# Designing an antibody Fv against YcgF

The target is the blue light- and temperature-regulated antirepressor YcgF from Oceanospirillaceae.

Target sequence: MSFVRLIYASRATAAFQPSSIQSILQAARRNNSQNGVTGVLCFNQLGFLQCLEGKRSDVNRTFERILRDPRHDHAEIICYRYTDQREFENWNMGYLQNNQVMRDLLMRNTGSTEFLPLTLIPEDAFAILKDVRNIIEDSM

Starting Fv, numbered sequentially along each chain: VH: EVKLQESGPSLVKPSQTLSLTCSVTGDSVTSDHWSWIRQFPGNRLEYMGFVRHNGSAKYNPSLKSRISITRDTSKNQYYLDLNSVTTEDTAVYYCANMKNGYWGQGTTVTVSS VL: DIELTQSPATLSVTPGNSVSISCRASQSVLEANDKKFLFWYQQKSHESPRLLIKYATTLVSGIPSRFSGSGSGTDFTLSINSVETEDLAVYFCQQSRYGRHTFGGGTKLEIK

Predicted structure:
């Protein structure tokens, strides 16, 4: 059975608070363990960028729940495609701290030091998500 | 049970290359990140670098391209090469898997003429 | 790179009393995957380091429950409740942000 890869971006709302980071992490962990959905979530105070990979029904159901979360709005699908294997074998999540490493990561992938997920083309979004995954896994 | 064991010379002359081997049993060198760490006289620990599951490596910038970490998947070993050593490189050298906290026993390397 | 400063450098304690060891980071340690990437090691004389605490608060399997970790951001603490004579060692903190691992300078625990 083939997998799907869904990449979306969204804007953080006023409902997103610093305390929300822990609940977002917990929800993402539950989805990974319960549904076999893997991927990467990148976010800061202004927005979200996420990839979901898994079986089509699981990814679609997960995305439906994500769309109802009041901590973000203006969700836009950047890319949705079938793939014959996962790029993201594990789930990873990172808050994009405003430091030189993150600014360099954003600069080399987009030409800007700002995290502007709703402006990304598919190739740039995927490159950011892969780099964030790699940095987290190097830290483990 | 995963075990790591360092091997190599205990004495190296200045300007030569220090070469060490880490033999891994109970896990594959392709399964995770595998590291080298050294401990100087006086207990200071310095992380040297690691090799990833895909064979690529990342190094401490303070070692300035003197360092190379490589692996041999058929022997299930990974290696440290440190070029142009000086007496400042005298230390106990450890191989380690940082994620799980597995460390070798360490091997003492003295750099002297 | 994140510099880690441990205090005190040396600590003397009578068995049965409790101690705390501080690790201060020059910048916030990585928080990812619901984990704070700060670690504590014990090193006894003539031994390799032994991982005690991972991700700031998680006790490694097989480590006595008298060891615990706490903290966030830049300030972290290793606590040893009711110190035993076998706890004579040097203790290190370590962080791993973005694969740029660094260690604290160590705290020597001495038994009175």
């Amino acid at each position: 059975m083939s997998f799907v890869r869904l990449i979306y971006a969204s804007r953080a709302t006023a409902a997103f608070q610093p305390s929300s980071i822990q609940s977002i992490l917990q929800a993402a962990r539950r989805n990974n363990s319960q549904n076999g959905v893997t991927g990467v979530l990148c976010f800061n105070q202004l927005g979200f960028l996420q990839c979901l990979e898994g079986k089509r029904s699981d990814v679609n159901r997960t995305f439906e729940r994500i769309l109802r979360d009041p901590r973000h709005d203006h969700a836009e699908i950047i890319c949705y495609r079938y793939t014959d294997q996962r790029e993201f074998e594990n789930w990873n999540m990172g808050y994009l701290q405003n430091n030189q490493v993150m600014r360099d990561l954003l600069m080399r992938n987009t030409g800007s030091t700002e995290f502007l997920p709703l402006t990304l083309i598919p190739e740039d979004a995927f490159a950011i998500l892969k780099d964030v995954r790699n940095i987290i896994e190097d830290s483990m | 049970e995963v075990k790591l064991q360092e091997s190599g010379p205990s004495l190296v002359k200045p300007s030569q290359t220090l070469s060490l081997t880490c033999s891994v049993t109970g896990d594959s060198v392709t399964s995770d990140h595998w590291s080298w760490i050294r401990q100087f006289p006086g207990n200071r620990l310095e992380y040297m670098g690691f090799v990833r599951h895909n064979g690529s490596a990342k190094y401490n910038p303070s070692l300035k391209s003197r360092i190379s970490i490589t692996r041999d998947t058929s022997k299930n070993q990974y290696y440290l090469d440190l070029n142009s050593v000086t007496t400042e490189d005298t230390a106990v050298y450890y191989c380690a898997n940082m994620k799980n906290g597995y460390w070798g026993q360490g091997t003492t390397v003295t750099v002297s003429s | 790179d994140i510099e880690l400063t441990q205090s005190p450098a040396t600590l003397s304690v009578t068995p049965g009393n409790s101690v705390s060891i501080s690790c201060r980071a020059s910048q916030s340690v990585l928080e990812a995957n619901d984990k704070k990437f700060l670690f504590w090691y014990q090193q006894k004389s003539h031994e390799s380091p032994r991982l005690l605490i991972k991700y700031a608060t998680t006790l490694v399997s097989g480590i006595p429950s008298r060891f615990s970790g706490s903290g966030s951001g830049t300030d972290f603490t290793l606590s040893i409740n009711s110190v035993e004579t076998e706890d004579l060692a040097v203790y290190f903190c370590q962080q791993s942000r973005y694969g740029r691992h660094t260690f604290g300078g160590g705290t020597k625990l001495e038994i009175k």

All structures and binding effects here are computed predictions, not measurements.

## Mutant 1

How would heavy-chain R52P with light-chain D34P and G99S change engagement with the target, relative to the starting template?

Result: Predicted engagement weakens greatly. In the template, binder R52 forms a salt bridge with target D138, binder D34 rests against target L25, and binder G99 hydrogen-bonds to target S139 through its backbone. The mutant has no reliable pose. Two prolines may distort the loops, but no substitution can be blamed individually.

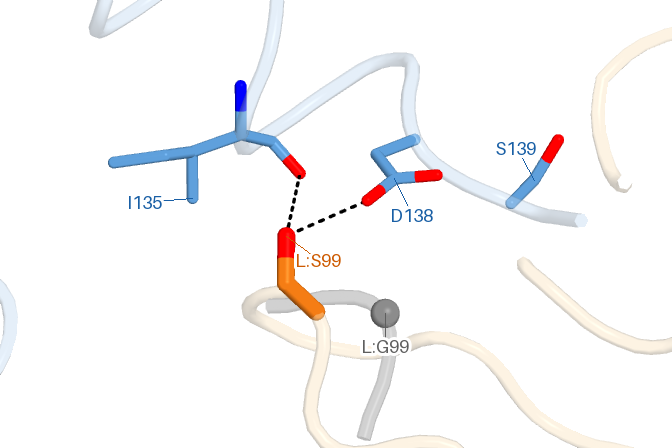
Light-chain G99S near target I135, D138 and S139, with the old side chain gray, the new one orange and target residues blue. Each close-up shows one of several predicted models, with close polar atoms joined by dashes; the text follows the consensus of the predictions, so the two can differ.

## Mutant 2

How does light-chain R97E, in CDR-L3, affect the thermodynamic favourability of binding?

Result: It is predicted to rise, and this mutant becomes the template. Arginine only grazes the target, whereas glutamate hydrogen-bonds to target N99 and packs against target V101, suggesting that a shorter hydrogen-bond acceptor fits better. Heavy-chain K58 gains a salt bridge with target D138, and light-chain V29 and E31 gain backbone bonds to target Q97 and Y95, although light-chain Y98 loses some packing.

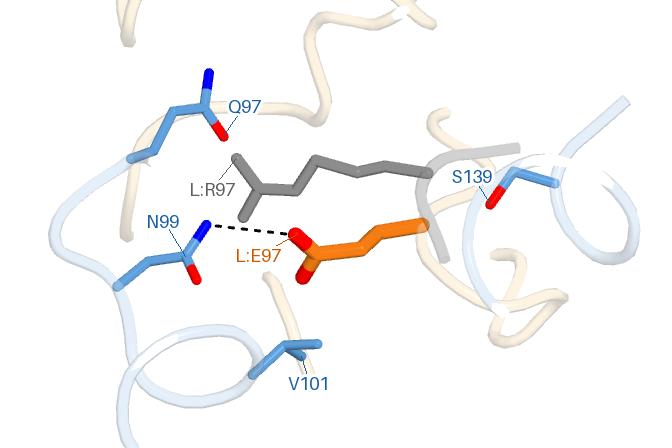
Light-chain R97E near target Q97, N99, V101 and S139.

## Mutant 3

Do light-chain N33L, F37Q and G99N disrupt association with the target?

Result: Yes, severely, in the prediction. No dependable pose emerges. In CDR-L1, N33 normally hydrogen-bonds to target N92 and M93, while F37 lies against target S139 and M140. Leucine cannot make side-chain hydrogen bonds and glutamine lacks the aromatic face, so either could contribute, as could replacing the flexible glycine.

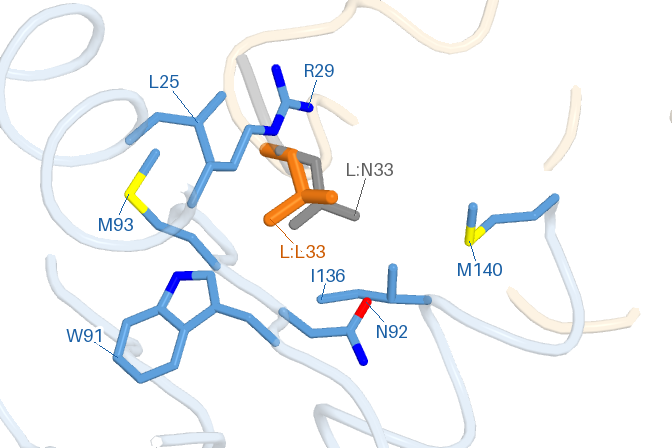
Light-chain N33L, laid onto the template's pose, near target W91, N92 and M93.

## Mutant 4

Would light-chain K35R, F37M and G99H be preferred over the template?

Result: No, the template is predicted to bind far better. Arginine keeps a positive charge near target R29, and methionine preserves the packing on target S139 and M140. Histidine loses glycine's backbone bond to target D138, and heavy-chain K58 loses its salt bridge there. Crowding at light-chain position 99 is a plausible but unproven cause.

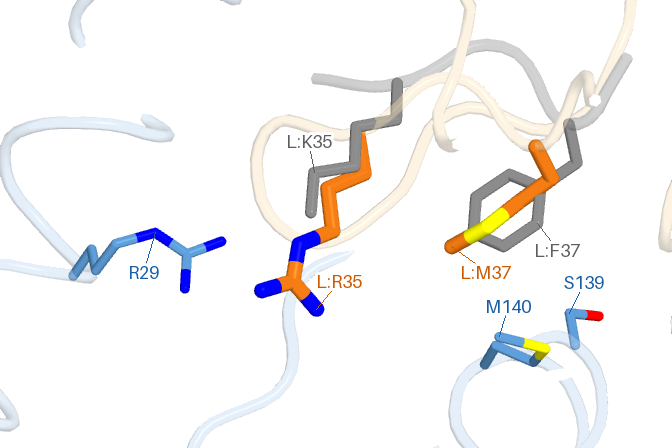
Light-chain F37M and K35R near target R29, S139 and M140.

## Mutant 5

Does light-chain N33F make a weaker or stronger partner for the target?

Result: Much weaker, by prediction. Phenylalanine trades asparagine's hydrogen bonds to the strand at target N92 and M93 for packing against target W91 and I136. The pose shifts, and light-chain V29 and E31 lose their backbone bonds, though light-chain D34 gains a salt bridge with target R29. Asparagine probably holds CDR-L1 in register with the strand.

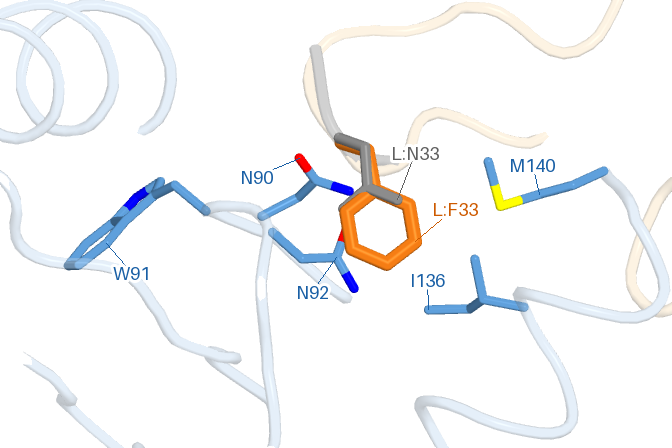
Light-chain N33F near target W91, N92 and I136, with the template laid onto the new pose.

## Mutant 6

How would heavy-chain K58E with light-chain S28D and E31L change engagement?

Result: Modelled engagement weakens. Reversing the charge of binder K58 removes its salt bridge with target D138, while binder D28, like serine before it, makes only marginal contact. Binder L31 bonds to the backbone of target Q97 and N98 instead of Y95. The pose moves and light-chain N33 loses strand bonds, so both lost charge pairing and a slipped loop may matter.

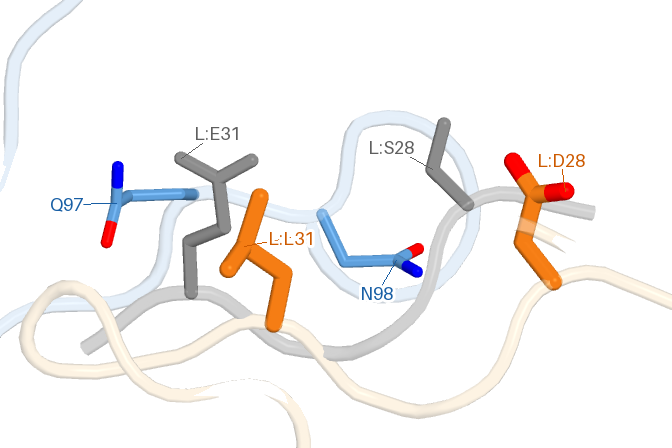
Light-chain E31L and S28D near target Q97 and N98.

## Mutant 7

What happens to the favourability of binding with heavy-chain F50R and light-chain L30M and E31L?

Result: It drops sharply in the model. Arginine keeps phenylalanine's packing on target D138 and bonds to its backbone, but heavy-chain H33 loses its own bond there. Binder M30 moves from target I135 to I136 and S139, and binder L31 exchanges a backbone bond to target Y95 for packing on target L25. The new contacts apparently fail to compensate.

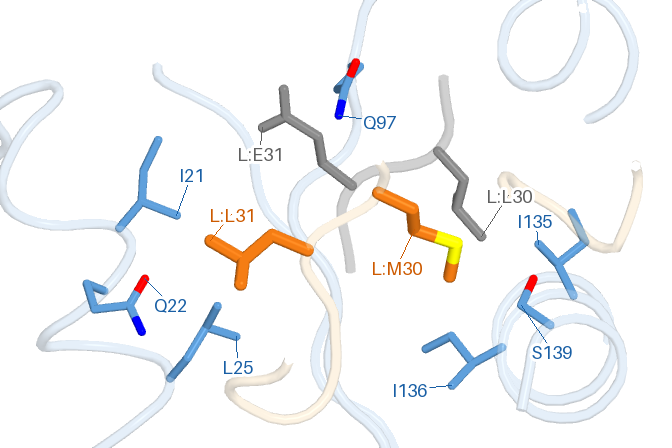
Light-chain E31L and L30M near target L25, I135, I136 and S139.

## Mutant 8

Does light-chain L30P disrupt association?

Result: Yes, predicted association suffers. Leucine packs against target I135, whereas proline merely brushes target Q97. The flanking light-chain V29 and E31 both lose backbone bonds, suggesting that proline's rigid ring bends CDR-L1 out of alignment.

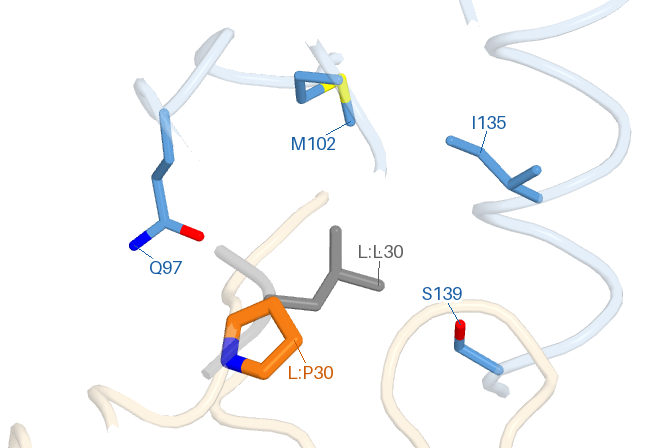
Light-chain L30P near target Q97 and I135.

## Mutant 9

Would heavy-chain F50V with light-chain K35T and F37E be preferred over the template?

Result: No, the prediction strongly favors the template. The mutant cannot be placed with confidence. Threonine removes a positive charge near target R29, but two aromatic rings also go: binder F50 against target D138, and binder F37 against target S139 and M140. Their loss may outweigh any relief of repulsion.

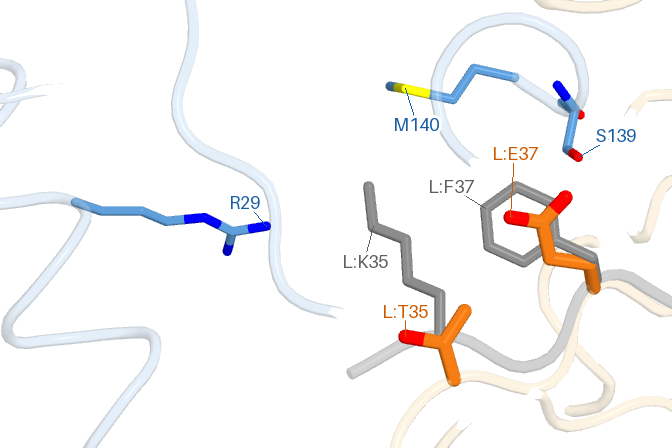
Light-chain F37E and K35T, laid onto the template's pose, near target R29, S139 and M140.

## Mutant 10

Do heavy-chain H33R and light-chain E31N and F37Q make a weaker or stronger partner?

Result: A far weaker one is expected. Arginine replaces histidine's hydrogen bond to target D138 with bonds to the backbone of target D138 and S139. Glutamine keeps phenylalanine's contacts and bonds to the backbone of target M140. However, binder N31 loses the bond to target Y95, and light-chain S96 and E97 lose hydrogen bonds too, perhaps the greater cost.

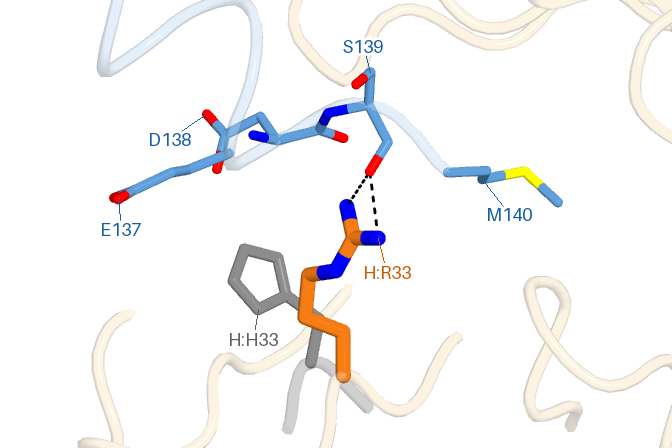
Heavy-chain H33R near target D138, S139 and M140.

## Mutant 11

How would light-chain V29R change engagement?

Result: Predicted engagement is about the same, so the template stays. This residue's backbone bond moves from target Q97 to N99. Light-chain L30 and E31 gain hydrogen bonds while S96 and E97 lose them, an apparently even trade. Working through its backbone may make this position tolerant.

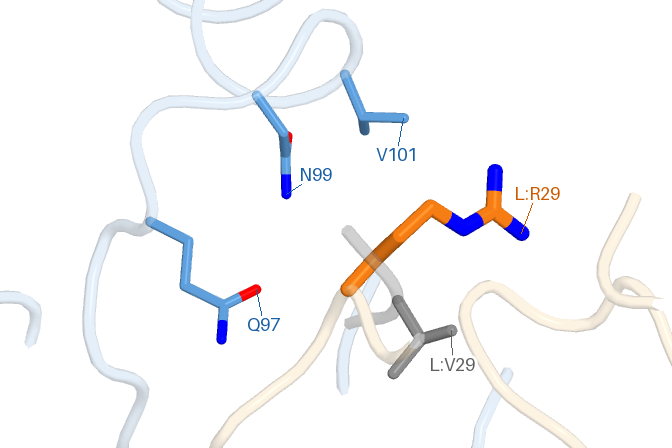
Light-chain V29R near target Q97, N99 and V101.

## Mutant 12

How do light-chain V29L, N33F and E97Q affect the favourability of binding?

Result: Computed favourability falls steeply. Leucine loses valine's bond to target Q97, phenylalanine again replaces strand hydrogen bonds with packing, and glutamine gives up glutamate's contacts with target N99 and V101. N33F is very damaging alone, so the other substitutions cannot be judged here.

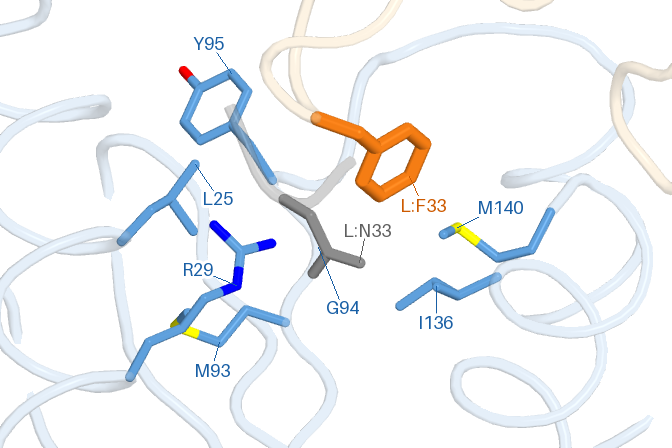
Light-chain N33F near target M93, G94 and I136.

## Mutant 13

Do heavy-chain K99R and light-chain Y98D and H101R disrupt association?

Result: No, association is predicted to improve, and all three enter the template. Histidine makes no stable contact, whereas light-chain R101 hydrogen-bonds to the backbone of target D138, S139 and M140. Arginine's long, multi-donor side chain suits this C-terminal tail. Heavy-chain R99 packs on target M140 as lysine does. Light-chain D98 keeps tyrosine's contacts with target I135 and S139 but puts negative charge near target D138. H101R is the likeliest contributor, though it is never tested alone.

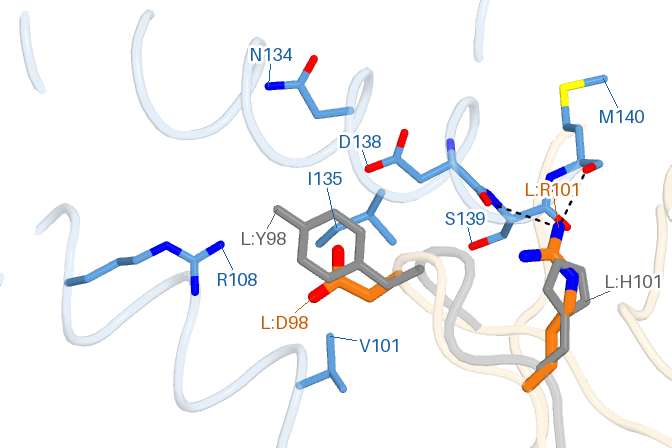
Light-chain Y98D and H101R near target I135, D138, S139 and M140.

## Mutant 14

Would light-chain A32P, E97Q and D98Y be preferred over the template?

Result: No, the template is expected to bind much better. Restoring tyrosine removes the charge conflict and adds contacts with target N99, V101 and M102. But proline loosens alanine's packing on target I136, and glutamine loses glutamate's hydrogen bonds to target Q97 and N99. The pose shifts, and these losses seem to dominate.

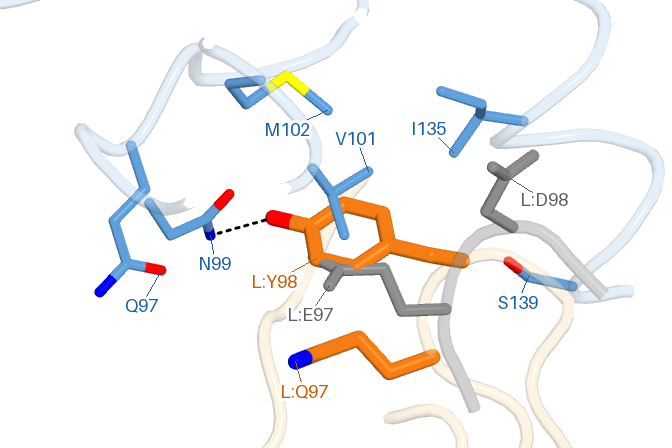
Light-chain D98Y and E97Q near target Q97, N99, V101 and M102.

## Mutant 15

Does heavy-chain R52T, in CDR-H2, make a weaker or stronger partner?

Result: Apparently neither, as modelled, and the template is kept. Threonine loses arginine's salt bridge with target D138 and makes no lasting contact. The bridge may be redundant because heavy-chain H33 and K58 also engage that aspartate.

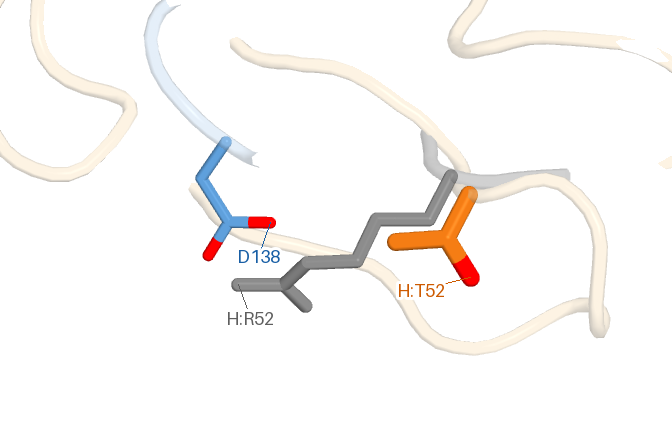
Heavy-chain R52T near target D138.

## Mutant 16

How would light-chain A32S change engagement?

Result: It weakens predicted engagement. Serine keeps alanine's packing on target I136 and adds a hydrogen bond to the backbone of target M93, so the contacts do not explain the decline. Burying a hydroxyl beside isoleucine may be costly.

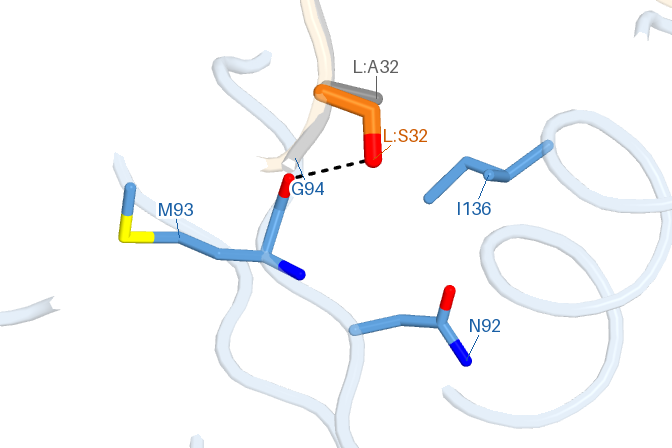
Light-chain A32S near target M93 and I136.

## What this target wants

The best design is mutant 13, which carries heavy-chain K99R and light-chain R97E, Y98D and H101R. It has a confidently modelled interface and is predicted to bind better than the start.

Final sequence: VH: EVKLQESGPSLVKPSQTLSLTCSVTGDSVTSDHWSWIRQFPGNRLEYMGFVRHNGSAKYNPSLKSRISITRDTSKNQYYLDLNSVTTEDTAVYYCANMRNGYWGQGTTVTVSS VL: DIELTQSPATLSVTPGNSVSISCRASQSVLEANDKKFLFWYQQKSHESPRLLIKYATTLVSGIPSRFSGSGSGTDFTLSINSVETEDLAVYFCQQSEDGRRTFGGGTKLEIK

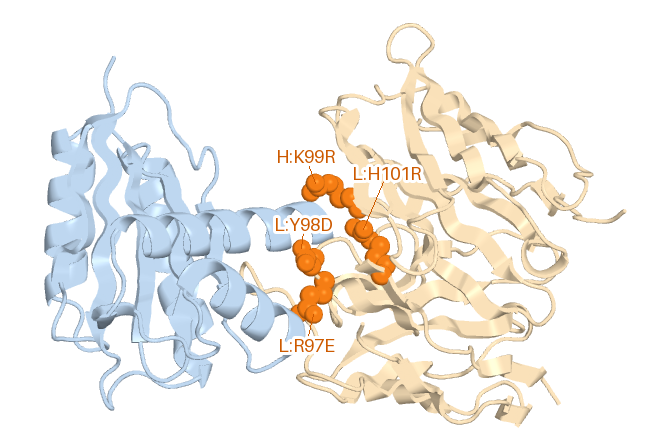
The final complex, with the target pale blue, the binder pale orange and side chains that differ from the start as orange spheres.

Along target N92 to N99, the predictions favor a well-aligned CDR-L1, with light-chain N33 bonding to the strand, alanine at 32 against target I136, and leucine rather than proline at 30. In CDR-L3, they favor glutamate over arginine at 97 for hydrogen bonding to the target's loop.

At the target's tail, D138 to M140, they favor hydrogen-bond donors and positive charge, supplied by heavy-chain H33 and K58 and light-chain R101, although heavy-chain R52 appears dispensable. Heavy-chain F50 and light-chain F37 and G99 seem worth keeping, since every mutant replacing them fares far worse, though always with other substitutions present.

Above all, the predictions argue against proline in CDR-L1, an aromatic ring at light-chain 33, and new contacts gained at the expense of the backbone bonds that align this loop.